# Tuning a nanobody against a Pseudomonas colicin D immunity domain protein

The target is a colicin D immunity protein domain-containing protein from Pseudomonas, possibly a single domain of it: MTIDNLIEHLDRFVSGSNISVQWAKDTETLLDEIEENEGFGKFENLFDELQEKLSLYRPGGGDHLIDEFEMKLFCLRVVSALLEER

The starting binder is a 120-residue nanobody: QVQLQESGGGLVQPGGSLRLSCAASGFSISEDVMSWVRQAPGEGREWVSSIIVDGSIIYYADSVKGRFTIARDNVKNTLYLLMDSLKSDDTAVYYCARLYDEGSVYKISWGQGTQVTVSS

This is the structural model for those sequences.
């Protein structure tokens, strides 16, 4: 259920126009809830990398930062990996 | 050797249609996230559409939803983008992209691109 909420949250970002930093903060909060409730389990490396990408995310990018294009592509990778384990 | 080769671009009037193709070799497109990405002159890259998980899950950018259709033919190992109701804003070089993991390393393979020009 919580993984499904993460997938839906990522889907909205990939498809939609809300590219704000608040989206990234909300995603970090959702990951914290998943970790606290059950831990990351077999997704530990994937979610650790997602957390790292989120911490570097800025709309428009910048030196050593991740822009919305790169973040969307990474989110597609995450969603694909989560769905393959269903 | 992984290769992606786009074709099908061209000059078209607003409201027109085009079908882009991306022939893949060196891997099976049925196993990876396949995407279309575009880049207009002087602008950053914009994600357009992706197809994942056996082809049953499809994503579109809101800017193209309802006008573009992504599809793949696993027998021909070819990805398609059917573009309808084209607008001047759709003018760009369109790239096919393969998103995959090799070992524990995330990778993207890119095609060479095909130009789409929508002009009255």
């Amino acid at each position: 259920m919580t993984i499904d909420n993460l997938i839906e949250h990522l889907d909205r970002f990939v498809s939609g126009s809300n590219i704000s930093v608040q989206w990234a903060k909300d995603t970090e909060t959702l990951l914290d809830e998943i970790e606290e409730n059950e831990g990351f389990g077999k997704f530990e490396n994937l979610f650790d990398e997602l957390q790292e990408k989120l911490s570097l995310y800025r709309p428009g990018g910048g030196d050593h930062l991740i822009d919305e294009f790169e973040m969307k592509l990474f989110c597609l990778r995450v969603v694909s990996a989560l769905l393959e384990e269903r | 050797q992984v290769q992606l080769q786009e074709s099908g671009g061209g000059l078209v009037q607003p409201g027109g249609s085009l079908r882009l193709s991306c022939a893949a070799s060196g891997f099976s497109i049925s196993e990876d996230v396949m995407s279309w990405v575009r880049q207009a002159p002087g602008e950053g890259r914009e994600w357009v559409s992706s197809i994942i998980v056996d082809g049953s899950i499809i994503y579109y950018a809101d800017s193209v939803k309802g006008r573009f259709t992504i599809a793949r033919d696993n027998v021909k190992n070819t990805l398609y983008l059917l573009m309808d109701s084209l607008k001047s804003d759709d003018t760009a070089v369109y790239y096919c992209a393969r998103l995959y993991d090799e070992g524990s390393v995330y990778k993207i393979s890119w095609g060479q691109g095909t130009q789409v020009t929508v002009s009255s």

All structures and binding effects described here are computed, and none has been measured. Residues are numbered sequentially along each chain, not by an antibody scheme.

The site is helical, with a hydrophobic patch formed by the target's Val14, Phe69, Leu73 and Leu76. The nanobody covers it with framework residues Val37, Arg45, Trp47 and Trp110. Alongside, CDR2 reaches target Asp11, Leu76, Ser80 and Leu83, while CDR3 meets target Leu73 and Arg77. Each design is made from the best so far, the template, and compared with it.

## 1. S50R + L99I

Ser50 in CDR2 rests against target Leu76, and Leu99 in CDR3 against target Leu73. Together, the mutations are predicted to diminish binding. No reliable pose emerges. Arginine may be too large for this spot, but its effect cannot be separated from the isoleucine's.

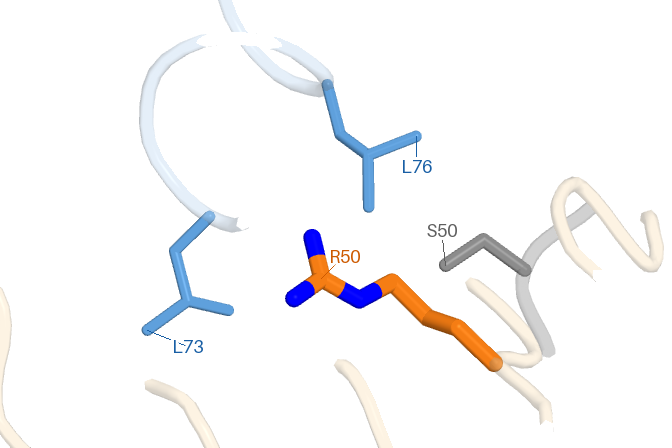
S50R near target Leu73 and Leu76, with the old side chain gray, the new one orange and target residues blue. Dashes in these pictures mark polar contacts in a single prediction; the description keeps to bonds found in a majority of the models.

## 2. Y59R

Tyr59 in CDR2 hydrogen-bonds to target Asp11 and touches target Leu76. Arginine is predicted to boost binding, and this design becomes the template. Arg59 keeps both neighbours and forms a salt bridge with the aspartate, the likely source of the gain. Binder Ile57 also picks up target Leu83.

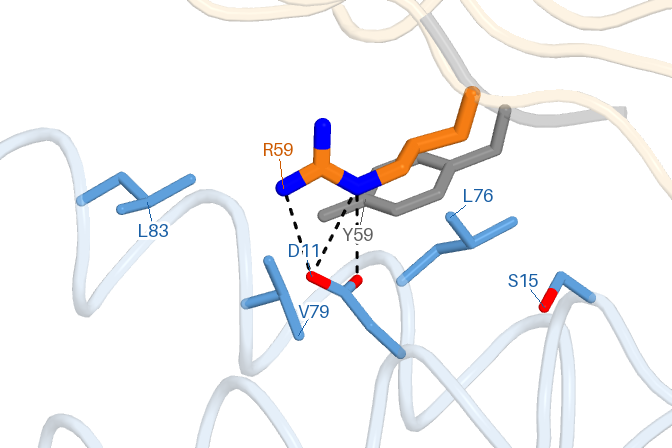
Y59R among target Asp11, Ser15, Leu76, Val79 and Leu83.

## 3. R59K + D101Q

Both binder residues make salt bridges, Arg59 with target Asp11 and Asp101 with target Arg77. Computed binding goes down sharply, and the binder's placement becomes uncertain. Lysine lacks arginine's forked hydrogen-bonding group and glutamine carries no charge, so either pairing, or both, could suffer.

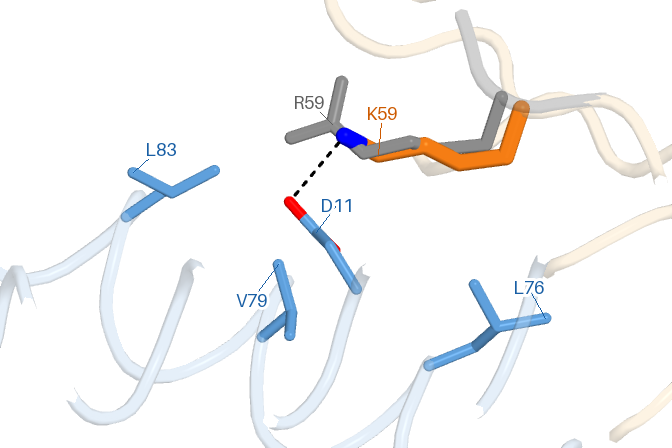
R59K with target Asp11, Leu76, Val79 and Leu83.

## 4. I52V

Ile52 in CDR2 lies against target Ser80. Trimming it to valine is expected to reduce affinity. Val52 still reaches the serine, but binder Trp47 loses target Leu73. The shorter side chain probably fills the space less well.

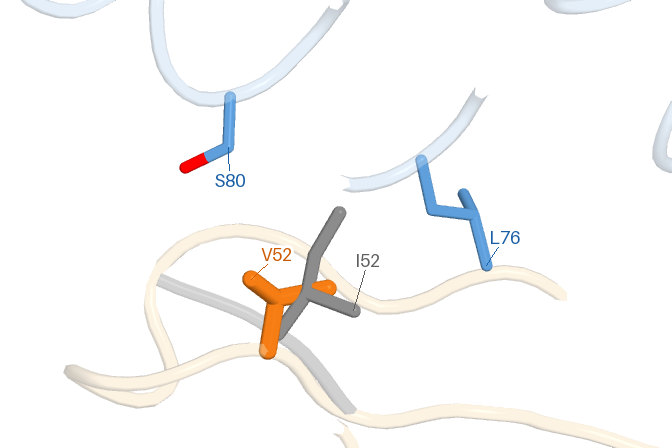
I52V beside target Leu76 and Ser80, with the old binder laid onto the new pose.

## 5. V105R

Val105 in CDR3 has no consistent partner on the target. The mutation is predicted to be harmful. Arginine finds no lasting partner either, so the contacts do not explain the loss.

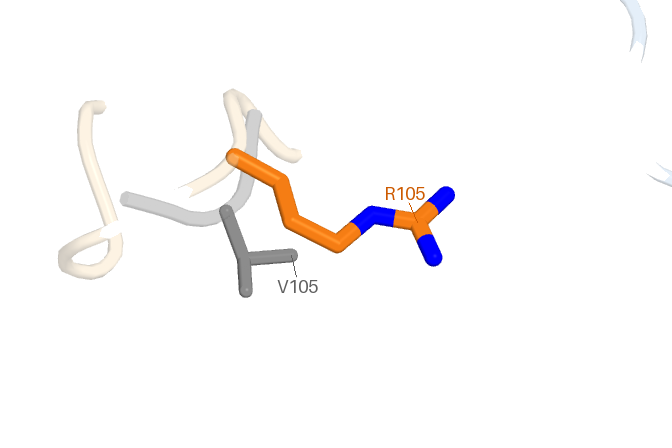
V105R with the old binder laid onto the new pose and no target residue close enough to draw.

## 6. S50V

Valine puts a branched, hydrophobic side chain where binder Ser50 meets target Leu76. Computed binding goes down. That contact survives, but binder Trp47 trades target Val14 for Phe69 and Lys72, and binder Tyr106 loses its hydrogen bond to the target Leu73 backbone. The added bulk seems to shift how the nanobody sits.

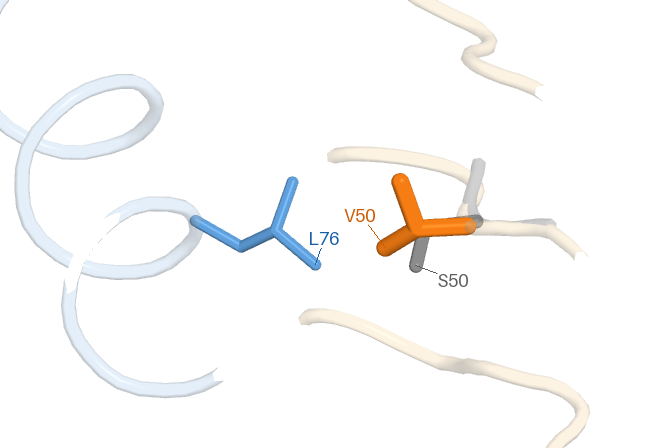
S50V next to target Leu76.

## 7. S50I

Binder Ser50, against target Leu76, now becomes isoleucine. This is predicted to diminish binding. The complex cannot be modelled with confidence, though crowding would fit the valine result.

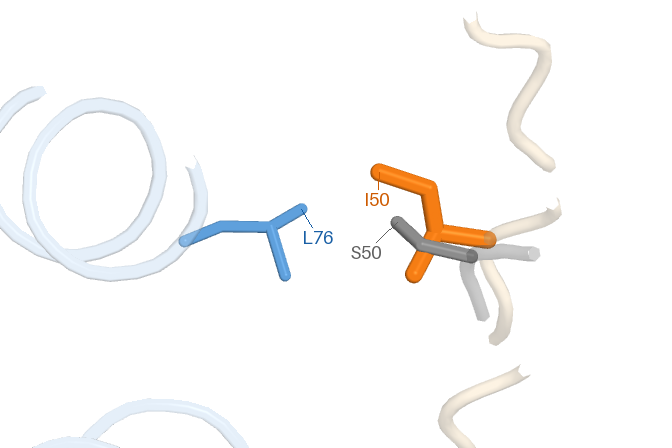
S50I and target Leu76.

## 8. I57Y

Ile57 in CDR2 touches target Leu83. Tyrosine is predicted to be harmless but no real help, so the template keeps isoleucine. Tyr57 retains that contact, reaches target Val79 and hydrogen-bonds to target Asp11. These gains may be offset by lost packing between binder Trp47 and target Leu73, and between binder Asp62 and target Ser15.

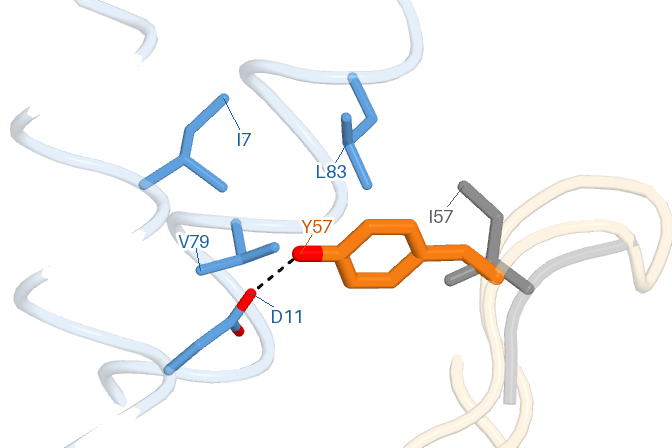
I57Y among target Ile7, Asp11, Val79 and Leu83.

## 9. L99K

Binder Leu99 sits on target Leu73, within the hydrophobic patch. Lysine is expected to reduce affinity severely. There is no dependable pose to inspect, but the cost of burying a charge against a nonpolar surface is a likely cause.

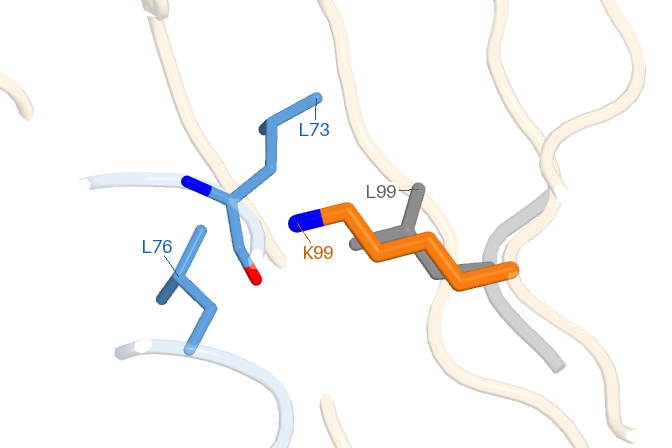
L99K near target Leu73 and Leu76, with the variant laid onto the earlier design's pose.

## 10. S50P

Proline replaces binder Ser50 at its contact with target Leu76. The mutation is predicted to be harmful. Pro50 keeps the contact, but the changes seen with valine recur: binder Trp47 leaves target Val14 for Phe69 and Lys72, and binder Tyr106 loses its hydrogen bond. A new hydrogen bond from Trp47 to the target Phe69 backbone apparently cannot compensate. Serine's small size, and perhaps its hydroxyl, seems to matter.

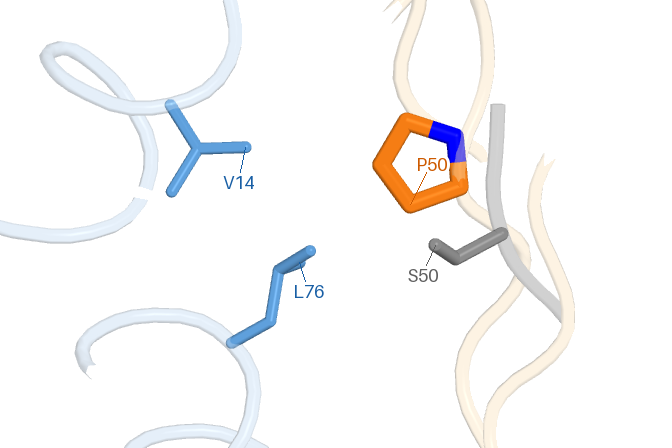
S50P with target Val14 and Leu76.

## 11. I52H

Histidine brings a polar ring to where binder Ile52 meets target Ser80. Computed binding goes down. His52 still touches the serine, and binder Leu99 even gains target Leu76, so the contacts offer no clear explanation. A flat ring may fit less well than an aliphatic chain.

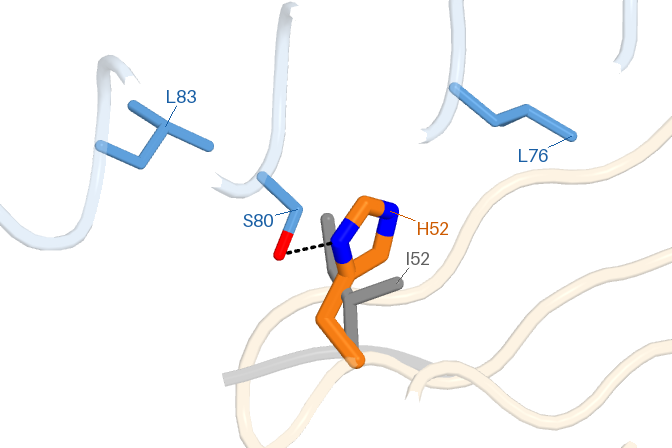
I52H beside target Leu76, Ser80 and Leu83.

## 12. I52L

Leucine matches the size of binder Ile52, which contacts target Ser80, but branches one carbon farther out. It is expected to enhance affinity, and I52L joins Y59R in the template. The contacts are unchanged. Taken with valine and histidine, this suggests that the position needs a hydrophobic chain of this size and is sensitive to its shape.

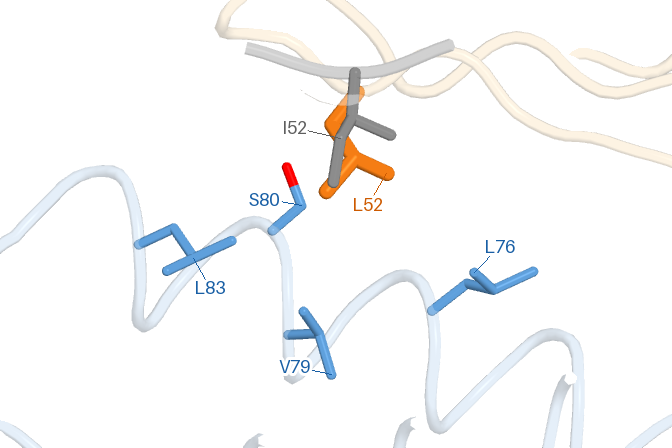
I52L among target Leu76, Val79, Ser80 and Leu83.

## 13. L99T + D101E

Binder Leu99 covers target Leu73, while binder Asp101 pairs with target Arg77. The combination is predicted to diminish binding. Thr99 only grazes those target residues, and Glu101 loses the salt bridge and lies near the similarly charged target Glu49. Poorer packing, repulsion or both could outweigh gains elsewhere, such as binder Leu52 reaching target Val79.

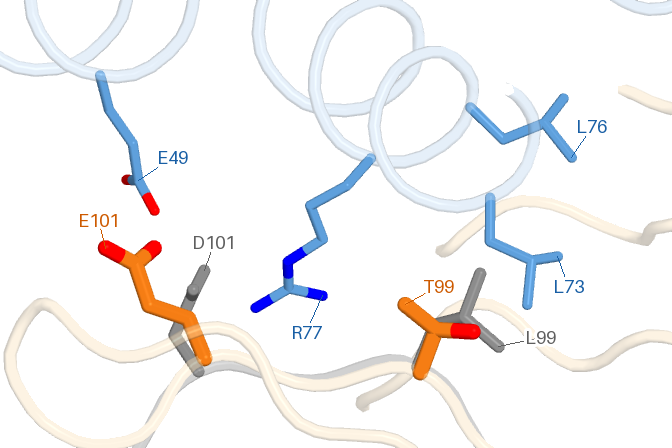
L99T + D101E with target Glu49, Leu73, Leu76 and Arg77.

## 14. L99Y

Here an aromatic ring replaces binder Leu99 over target Leu73. The change is expected to reduce affinity. Tyr99 spreads across target Leu73, Phe74 and Arg77, but binder Trp47, Ser50 and Val53 lose target Leu73, Leu76 and Glu84, respectively. The ring probably makes room at its neighbours' expense.

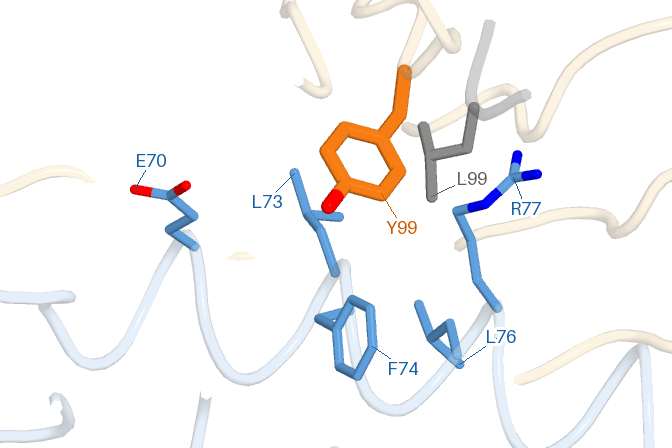
L99Y among target Glu70, Leu73, Phe74, Leu76 and Arg77.

## 15. Y106F

Tyr106 in CDR3 hydrogen-bonds to the target Leu73 backbone and leans on target Phe74 and Arg77. Removing its hydroxyl is predicted to be helpful, and Y106F enters the template. Phe106 nestles against all these residues, binder Ile108 gains target Leu73, and the backbone of binder Val53 hydrogen-bonds to target Ser80. Closer nonpolar packing plausibly repays the lost bond, even though binder Asp101 now sits near the negative target Glu49.

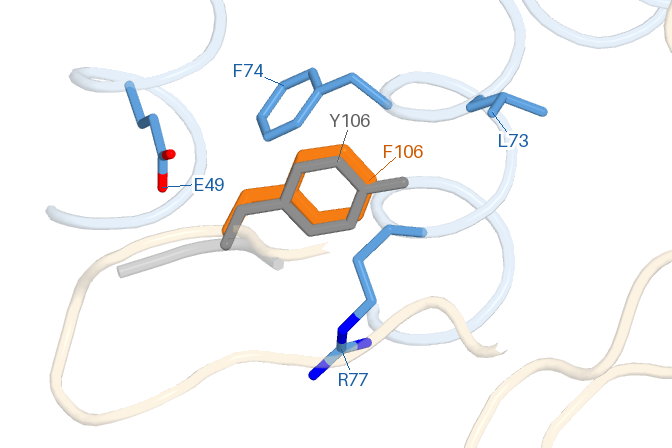
Y106F with target Glu49, Leu73, Phe74 and Arg77.

## 16. R59Y

Binder Arg59, which pairs with target Asp11 and touches target Leu76, returns to tyrosine. Computed binding goes down steeply. Tyr59 hydrogen-bonds to the aspartate and adds target Val79, but the salt bridge disappears, as does the bond from binder Val53 to target Ser80. Like design 2, this suggests that a neutral hydrogen bond is a poor substitute for the charge pair.

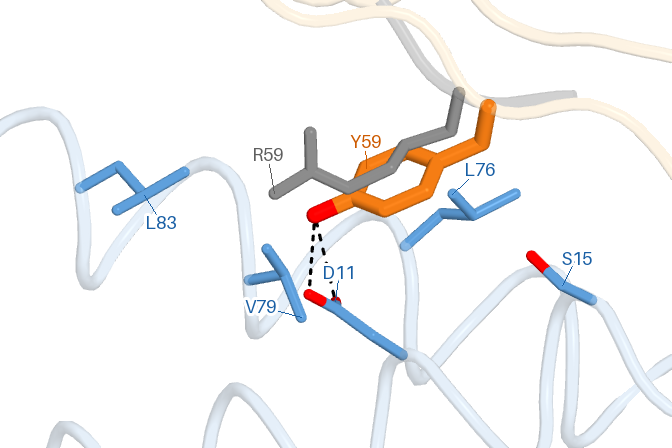
R59Y among target Asp11, Ser15, Leu76, Val79 and Leu83.

## 17. D101L + V105R

Binder Asp101 bridges to target Arg77 but lies close to target Glu49, while binder Val105 has no regular contact. The pair is predicted to boost binding, and both mutations are kept.

Leu101 settles against target Leu46 and Arg77, and Arg105 just brushes target Glu49 and Glu52. Binder Ser104 gains target Asn45, while binder Phe106 reaches target Lys53 and hydrogen-bonds through its backbone to target Glu49. Binder Asp62 lets go of target Ser15. A less negative CDR3 may approach this acidic stretch more easily. V105R alone is predicted to be harmful on an earlier template, but D101L is never tried alone, so neither can take sole credit.

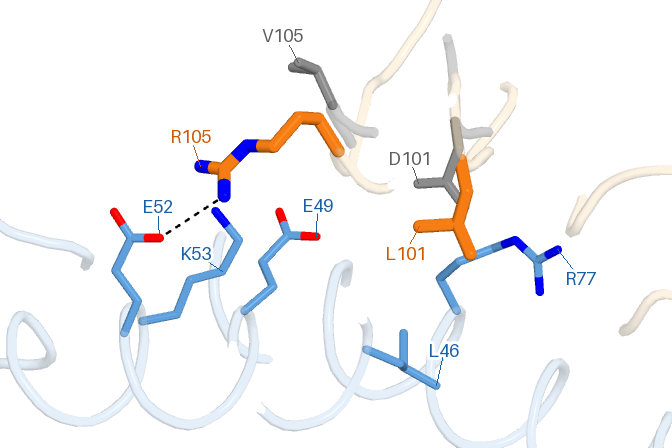
D101L + V105R with target Leu46, Glu49, Glu52, Lys53 and Arg77.

## What this target wants

The best design carries I52L + Y59R + D101L + V105R + Y106F and is predicted to bind far better than the start, with a confidently modelled interface.

Its sequence is: QVQLQESGGGLVQPGGSLRLSCAASGFSISEDVMSWVRQAPGEGREWVSSILVDGSIIRYADSVKGRFTIARDNVKNTLYLLMDSLKSDDTAVYYCARLYLEGSRFKISWGQGTQVTVSS

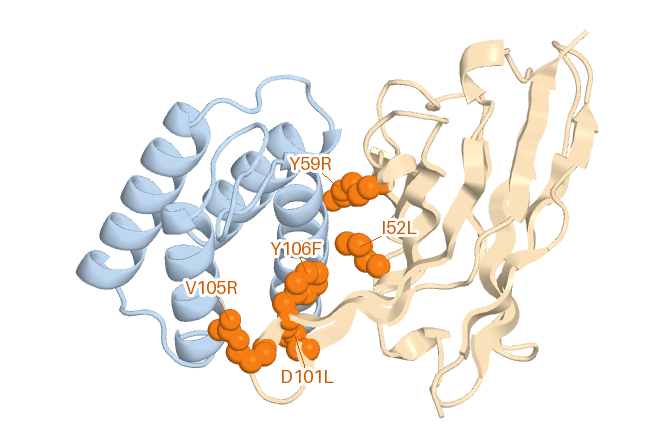
The whole final complex, with the target pale blue, the binder pale orange and side chains that differ from the start as orange spheres.

The predictions favor a binder that covers the target's hydrophobic patch without crowding it. Framework Val37, Arg45, Trp47 and Trp110 provide much of that cover, though none is varied here. In CDR2, the preference is for a small serine at 50 against target Leu76, leucine at 52 against target Ser80, and especially arginine at 59 to pair with target Asp11. Position 57 accepts isoleucine or tyrosine.

In CDR3, the predictions favor nonpolar side chains around target Leu73, Phe74 and Arg77: leucine at 99, phenylalanine at 106, and leucine at 101 together with arginine at 105 near the target's acidic Glu49 and Glu52.

They argue against larger residues or proline at binder position 50, valine or histidine at 52, tyrosine at 59, and tyrosine or, above all, lysine at 99. Extra contacts alone are a poor guide to predicted binding, since they can come at the cost of the packing around them.